Editing a minibinder against acyl carrier protein

The target is acyl carrier protein from Chromatiales.

Target sequence: MQALELIRTGIAENTDIDPATVTPSSRLDELGVDSFTLLELIFTLEEQMEIELGSDVGTPETVQDLIDILQPHLPTNG

Starting binder sequence: SPIVDEDAGRLANLIRKFAVRRLGLSEKDVERVLRSEEISNEIKSVISDLISKGIPIDANVLRTLTKSFAAIVKAKLQ

The predicted pose of the binder on its target:
Amino acid sequence: MQALELIRTGIAENTDIDPATVTPSSRLDELGVDSFTLLELIFTLEEQMEIELGSDVGTPETVQDLIDILQPHLPTNG
Amino acid sequence: SPIVDEDAGRLANLIRKFAVRRLGLSEKDVERVLRSEEISNEIKSVISDLISKGIPIDANVLRTLTKSFAAIVKAKLQ
């Protein structure tokens, strides 16, 4: 399970952004992801992962920031 | 104010999604409560208060508001 692919899926569900253009270096503001869209994305990711990230999400600026937030909650292997 | 109305509408949509997907409430019933004068005006009032106080409406604030209003919607339906 890969955090970037979960994020791309969440972006595809919550925005008009082509998920293939999303890379770890992508800035959320340059993708047009504002605070409302970010929360929708976080809710989608929490649902997919069956977890609650809570207030520990902070204020991510890049996709890498989201990857770093999600990675500790992902299974290390099957 | 058009800014308050826009942000209030976006918050209402977040509340609807959370109430339906996470709390398992009926979309039709949730929409009815969210469109009521009481709830609609309260959402606008909270957004207006945050803007007037210069409090940034970031994802953490939105999460708190979304969960709080979703609990209110749930209570109205029980």
């Amino acid at each position: 399970m890969q955090a970037l692919e979960l994020i791309r899926t969440g972006i595809a569900e919550n925005t008009d952004i082509d998920p293939a253009t999303v890379t770890p270096s992508s800035r959320l503001d340059e993708l047009g992801v504002d605070s409302f869209t970010l929360l929708e994305l976080i809710f989608t990711l929490e649902e997919q992962m069956e977890i609650e990230l809570g207030s520990d999400v902070g204020t991510p600026e890049t996709v890498q920031d989201l990857i770093d937030i999600l990675q500790p909650h992902l299974p290390t292997n099957g | 104010s058009p800014i308050v109305d826009e942000d209030a509408g976006r918050l209402a949509n977040l509340i609807r999604k959370f109430a339906v997907r996470r709390l398992g409430l009926s979309e039709k019933d949730v929409e009815r409560v969210l469109r009521s004068e009481e709830i609609s005006n309260e959402i606008k009032s909270v957004i207006s208060d945050l803007i007037s106080k210069g409090i940034p409406i970031d994802a953490n604030v939105l999460r708190t508001l979304t969960k709080s209003f979703a609990a209110i919607v749930k209570a109205k339906l029980q």

All structures and effects on binding here are computed predictions, not measurements.

1. If we introduce R63Y, predicted binding holds steady, and we keep the starting design. In binder helix 4, arginine forms a salt bridge with target E46 and rests against L39 and G54. Tyrosine also reaches target I42 and F43, and hydrogen-bonds to E46 and the G54 backbone. These gains may only offset the lost charge pair.

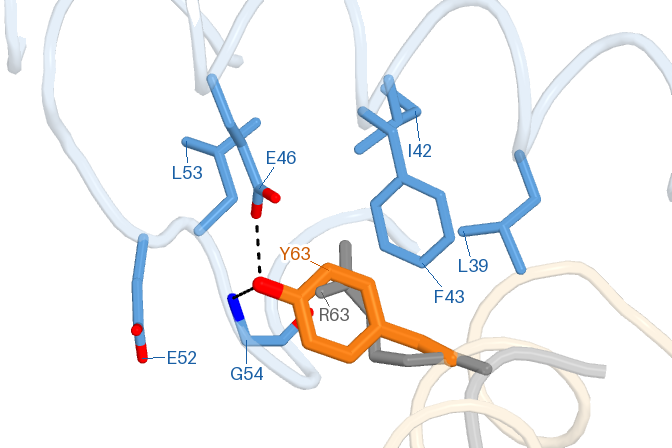
R63Y, with the old side chain gray, the new one orange, and target residues including L39, F43, E46 and G54 blue. Here and below, any dashes link polar atoms that lie close in one sampled model; the discussion ignores those that don't recur across predictions.

2. With R10H, the binder is predicted to hold the target more loosely, so R10 stays. In helix 1, histidine keeps arginine's contact with target F36 but loses its salt bridge to D34. That loss may matter in this candidate, even though binder R22 gains a bridge to target E52.

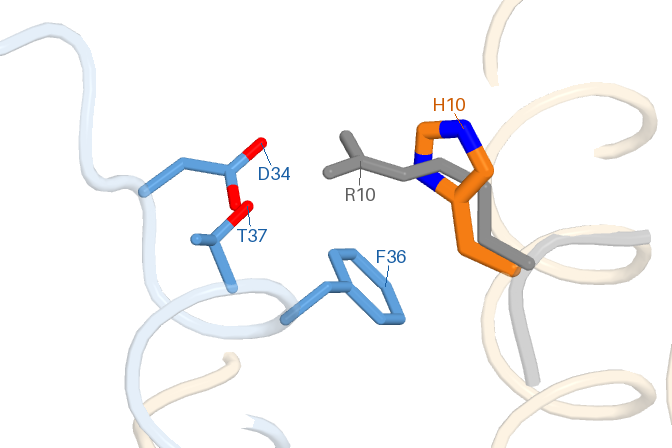
R10H beside target D34, F36 and T37.

3. Basically, A59V leaves computed binding where it is, and we set it aside. Alanine in helix 4 touches target L38, and valine reaches S35 as well. The extra nonpolar bulk seems to fit without adding much.

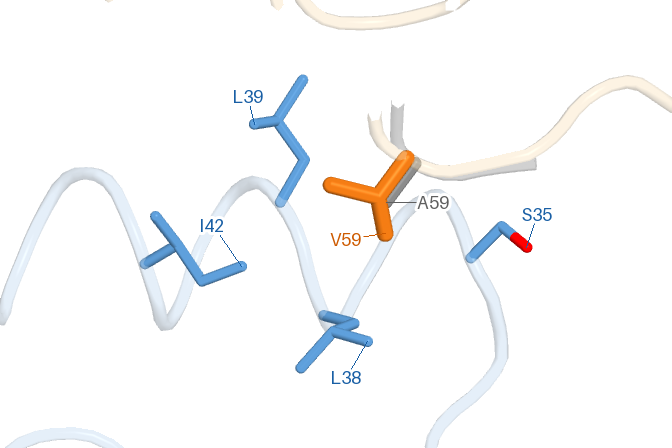
A59V with target S35, L38, L39 and I42.

4. If we make K67D, we see looser predicted binding and keep the lysine. This helix 4 residue only grazes target E52, while aspartate has no lasting target contact. A likely cost is the change from positive to negative charge near a glutamate, since charges interact even without touching.

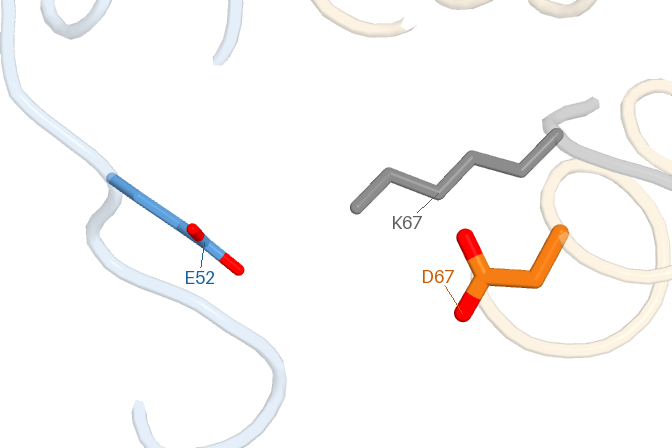
K67D near target E52.

5. As for D58E, this candidate is expected to bind much like the starting design, which we retain. Either acidic side chain in this binder loop merely brushes target S35, so the added length apparently has little to work with.

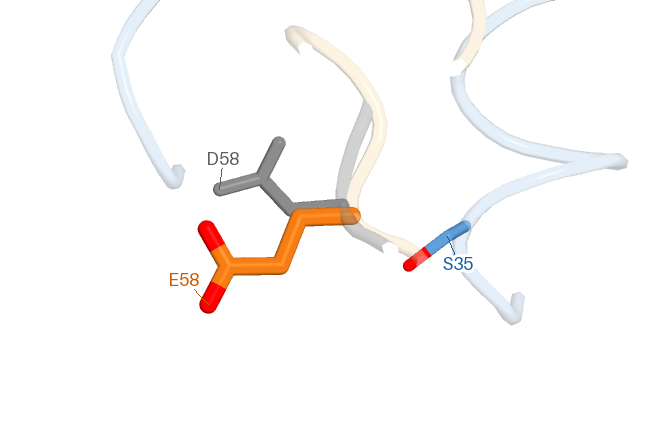
D58E near target S35.

6. L14N pushes predicted binding upward and gives us the best design so far. Leucine in helix 1 lies against target F36, L39 and E40. Asparagine keeps the L39 contact and hydrogen-bonds to E40 and the F36 backbone. A small amide plausibly suits these polar partners, even though binder K17 now touches target E40 without a salt bridge and binder R63 leaves target G54.

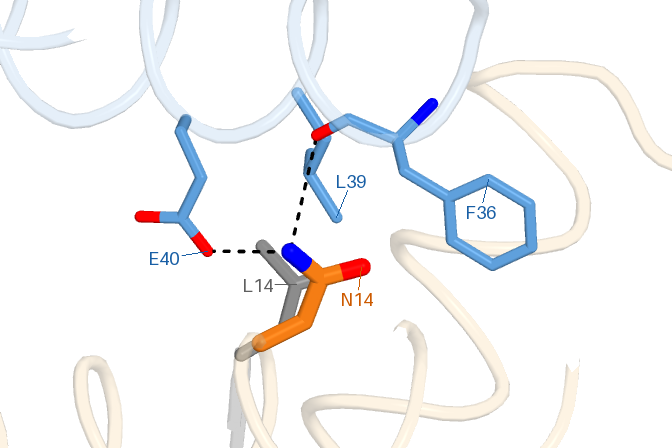
L14N with target F36, L39 and E40.

7. If we add T66A to the L14N design, modelled binding becomes far looser, so T66 stays. Threonine in helix 4 sits against target F43, whereas alanine only skims L39. The shorter side chain probably leaves a gap at this hydrophobic patch, and new salt bridges from binder K17 and R22 do not make up for it.

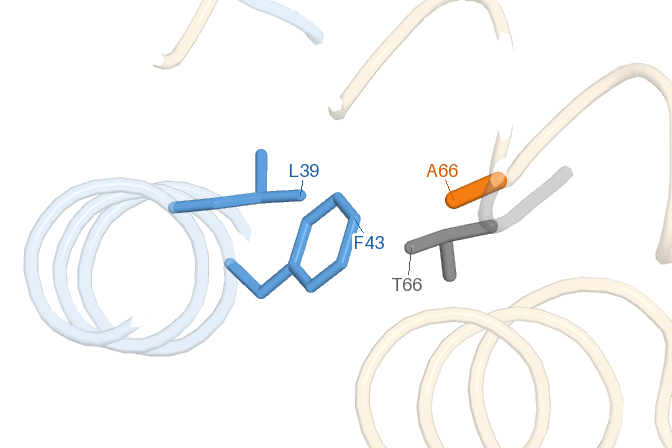
T66A beside target L39 and F43.

8. With K17L, the predicted hold on the target is much weaker, and we discard the edit. Both side chains touch target E40 from helix 1, and binder N13 even gains a hydrogen bond to it. The contacts do not explain the drop, but losing a positive charge beside E40 might.

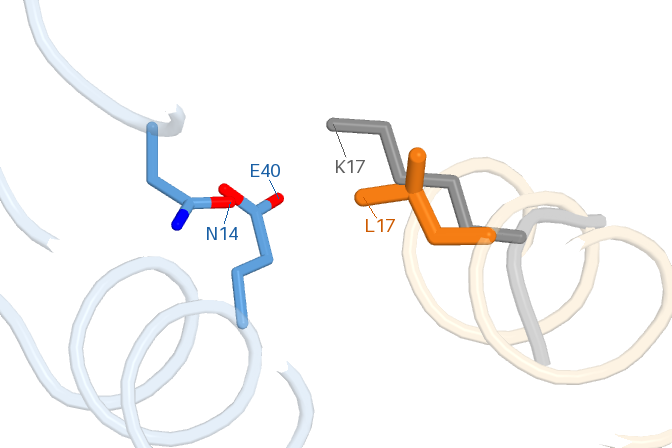
K17L with the target's own N14 and E40.

9. R63Y, now on top of L14N, moves computed binding upward, making L14N/R63Y the best design so far. Arginine here touches target L39 and F43 and pairs with E46. Tyrosine extends to target I42, G54 and V57, and hydrogen-bonds to E46 and the L53 and G54 backbones. The V57 and L53 contacts, absent in candidate 1, may explain why the same edit now helps. A neutral edit can be worth retesting once the design changes.

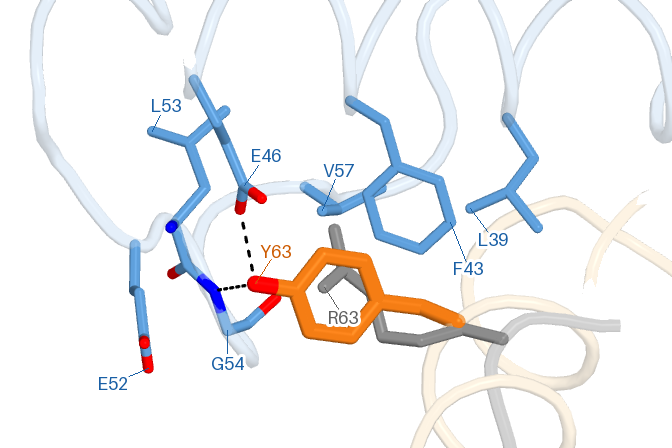
R63Y among target residues including L39, F43, E46, L53, G54 and V57.

10. If we introduce N13S, we see steady predicted binding and do not carry it forward. Asparagine and serine both make only glancing contact with target E40, suggesting that this helix 1 position is peripheral.

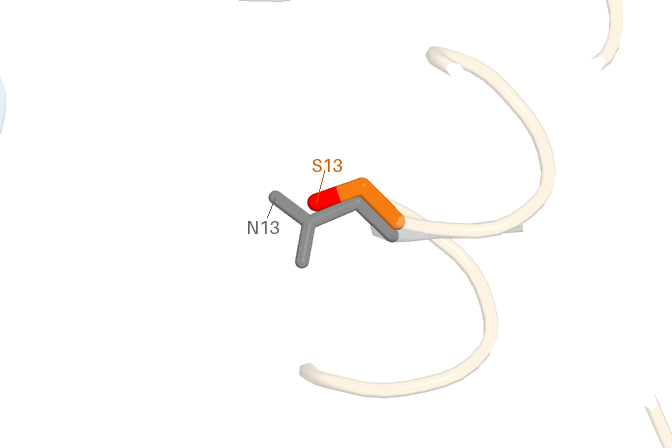
N13S, with no target residue close enough to be drawn.

11. As for K17I, the binder is expected to bind more loosely, so K17 stays. Isoleucine presses against target E40, which lysine only brushes in this design. Despite new polar contacts from binder N13 and R22, binder N14 loses its hydrogen bond to target E40, as does binder Y63 to target G54. As with leucine, a nonpolar group seems a poor substitute for a positive charge beside this acid.

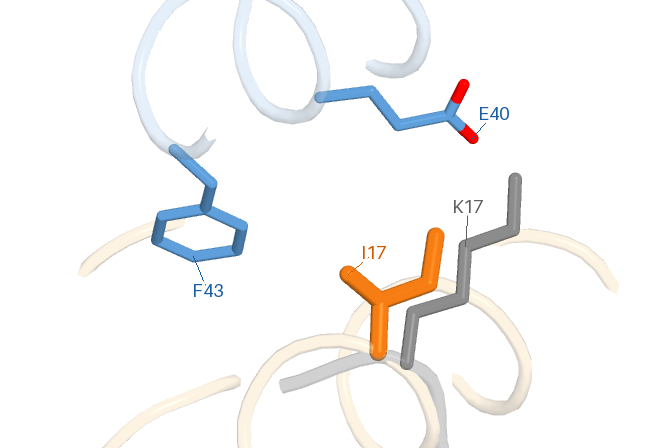
K17I beside target E40 and F43.

12. Y63L drives predicted binding sharply downward, and we keep the tyrosine. Leucine touches only target L39 and F43, giving up the hydrogen bonds and the reach to I42, E46, G54 and V57. Hydrophobicity alone appears insufficient here: arginine and tyrosine both have a polar tip that engages E46.

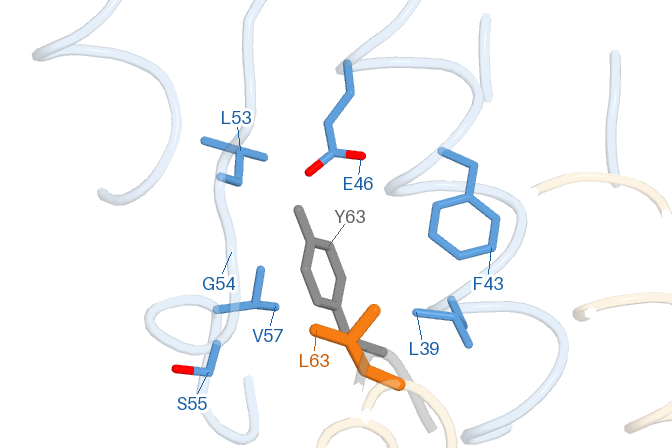
Y63L among target residues including L39, F43, E46, G54 and V57.

13. If we try L11F, modelled binding stays level, and L11 remains. The larger ring in helix 1 only grazes target F36, just as leucine does. Contacts gained elsewhere, including binder I57 against target F36, bring no evident benefit.

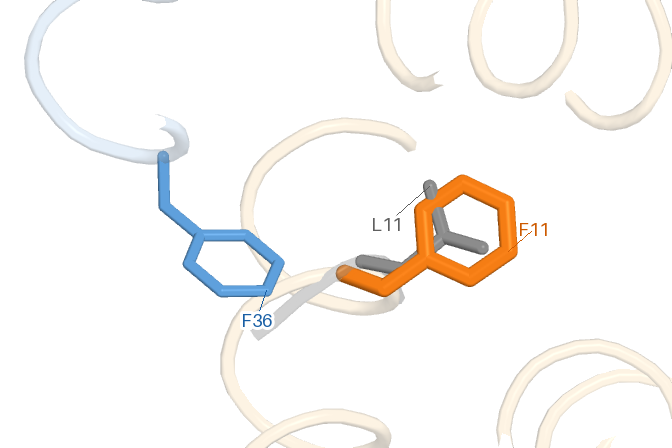
L11F near target F36.

14. With R10S, the candidate is predicted to bind like the best design so far, which we keep. Serine still touches target F36 but loses the D34 salt bridge and a hydrogen bond to T37. Binder N14 gains contacts with target F36, which may compensate. The bridge therefore looks dispensable here, and its loss may not fully explain the earlier histidine result.

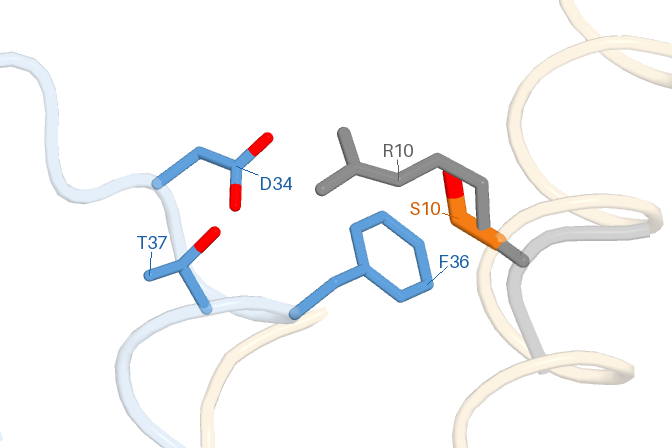
R10S with target D34, F36 and T37.

15. Basically, L62W sends computed binding far downward, so we drop it. Leucine in helix 4 nestles against target S35 and F36. Tryptophan adds contact with L39 and a hydrogen bond to S35, but binder N14 trades target L39 and E40 for F36 and F43, and binder D7 leaves target F36. The bulky ring probably disturbs the surrounding fit.

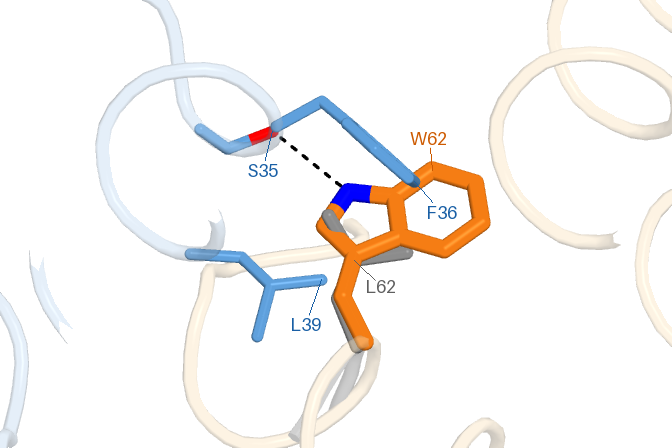
L62W beside target S35, F36 and L39.

16. If we introduce N14W, we see much looser predicted binding and keep the asparagine. Tryptophan covers target L39, E40 and F43 but lacks the hydrogen bond to E40. Binder R10 also loses target T37, and binder Y63 loses target V57. Crowding, along with the missing polar contact, is a plausible cause.

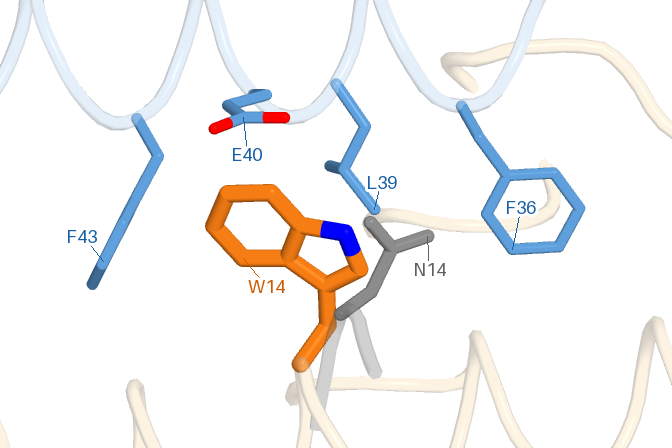
N14W with target F36, L39, E40 and F43.

17. As for T66V, expected binding is about the same, and T66 remains. Valine has a similar shape to threonine, keeps the contact with target F43 and adds L39. Read alongside the alanine result, this suggests that filling the space matters more than having a hydroxyl.

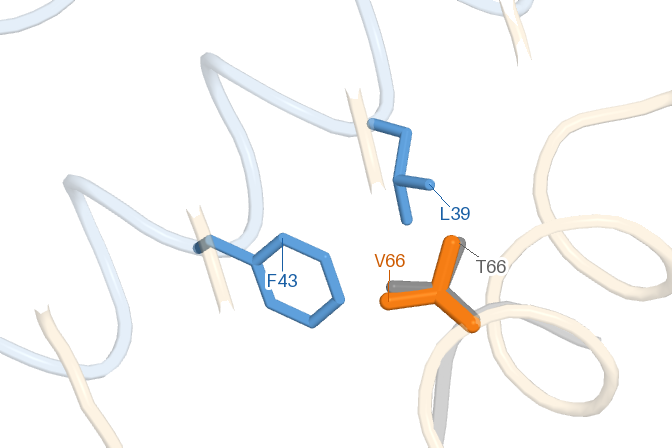
T66V beside target L39 and F43.

18. F18M pushes predicted binding steeply downward, so F18 stays. Both side chains meet target F43 from helix 1, and the contacts alone do not explain the loss. A rigid aromatic ring may fit against F43 better than flexible methionine does.

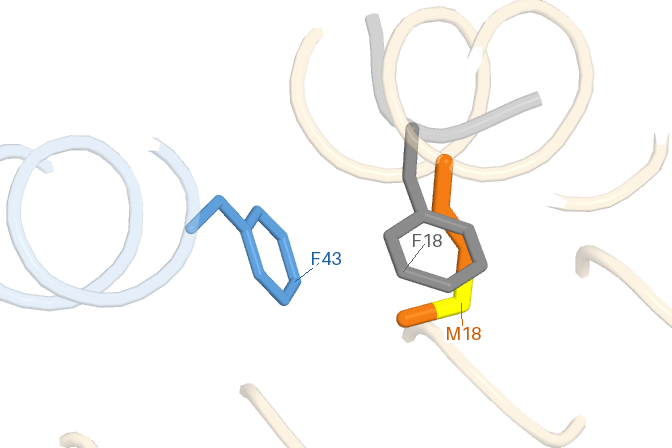
F18M beside target F43.

The best design overall carries L14N/R63Y. It is predicted to bind more tightly than the starting design, with a confidently modelled interface.

Final binder sequence: SPIVDEDAGRLANNIRKFAVRRLGLSEKDVERVLRSEEISNEIKSVISDLISKGIPIDANVLYTLTKSFAAIVKAKLQ

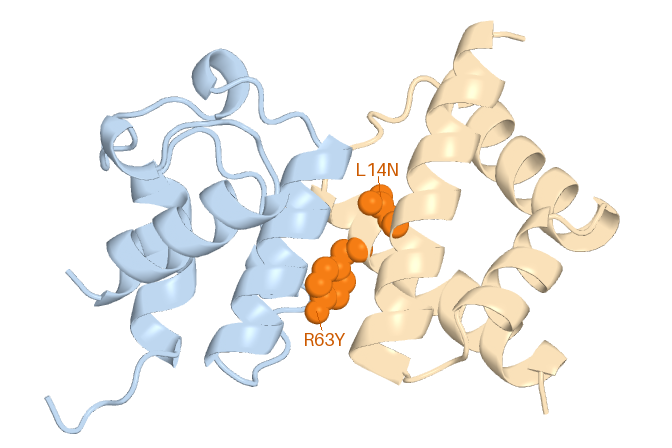
The final complex, with the target pale blue, the binder pale orange and the L14N/R63Y side chains as orange spheres.

The predictions favor a binder whose helices 1 and 4 cover the target's hydrophobic F36, L39 and F43 while offering polar partners to the nearby acids and backbone. Binder position 14 does best with a small amide that hydrogen-bonds to target E40. Alongside it, position 63 favors tyrosine, combining broad packing with hydrogen bonds to target E46 and the L53 and G54 backbones. The binder also fares best with an aromatic ring at 18, leucine at 62, threonine or valine at 66, and lysines at 17 and 67, near target E40 and E52. Position 10 tolerates serine in the improved design, though histidine fares worse in the starting one, and the edits tried at 11, 13, 58 and 59 change little.

The predictions argue against tryptophan at binder positions 14 and 62, nonpolar replacements at 17, methionine at 18, leucine at 63, alanine at 66 and a negative charge at 67. Fit and chemistry appear to matter more than simply touching more of the target.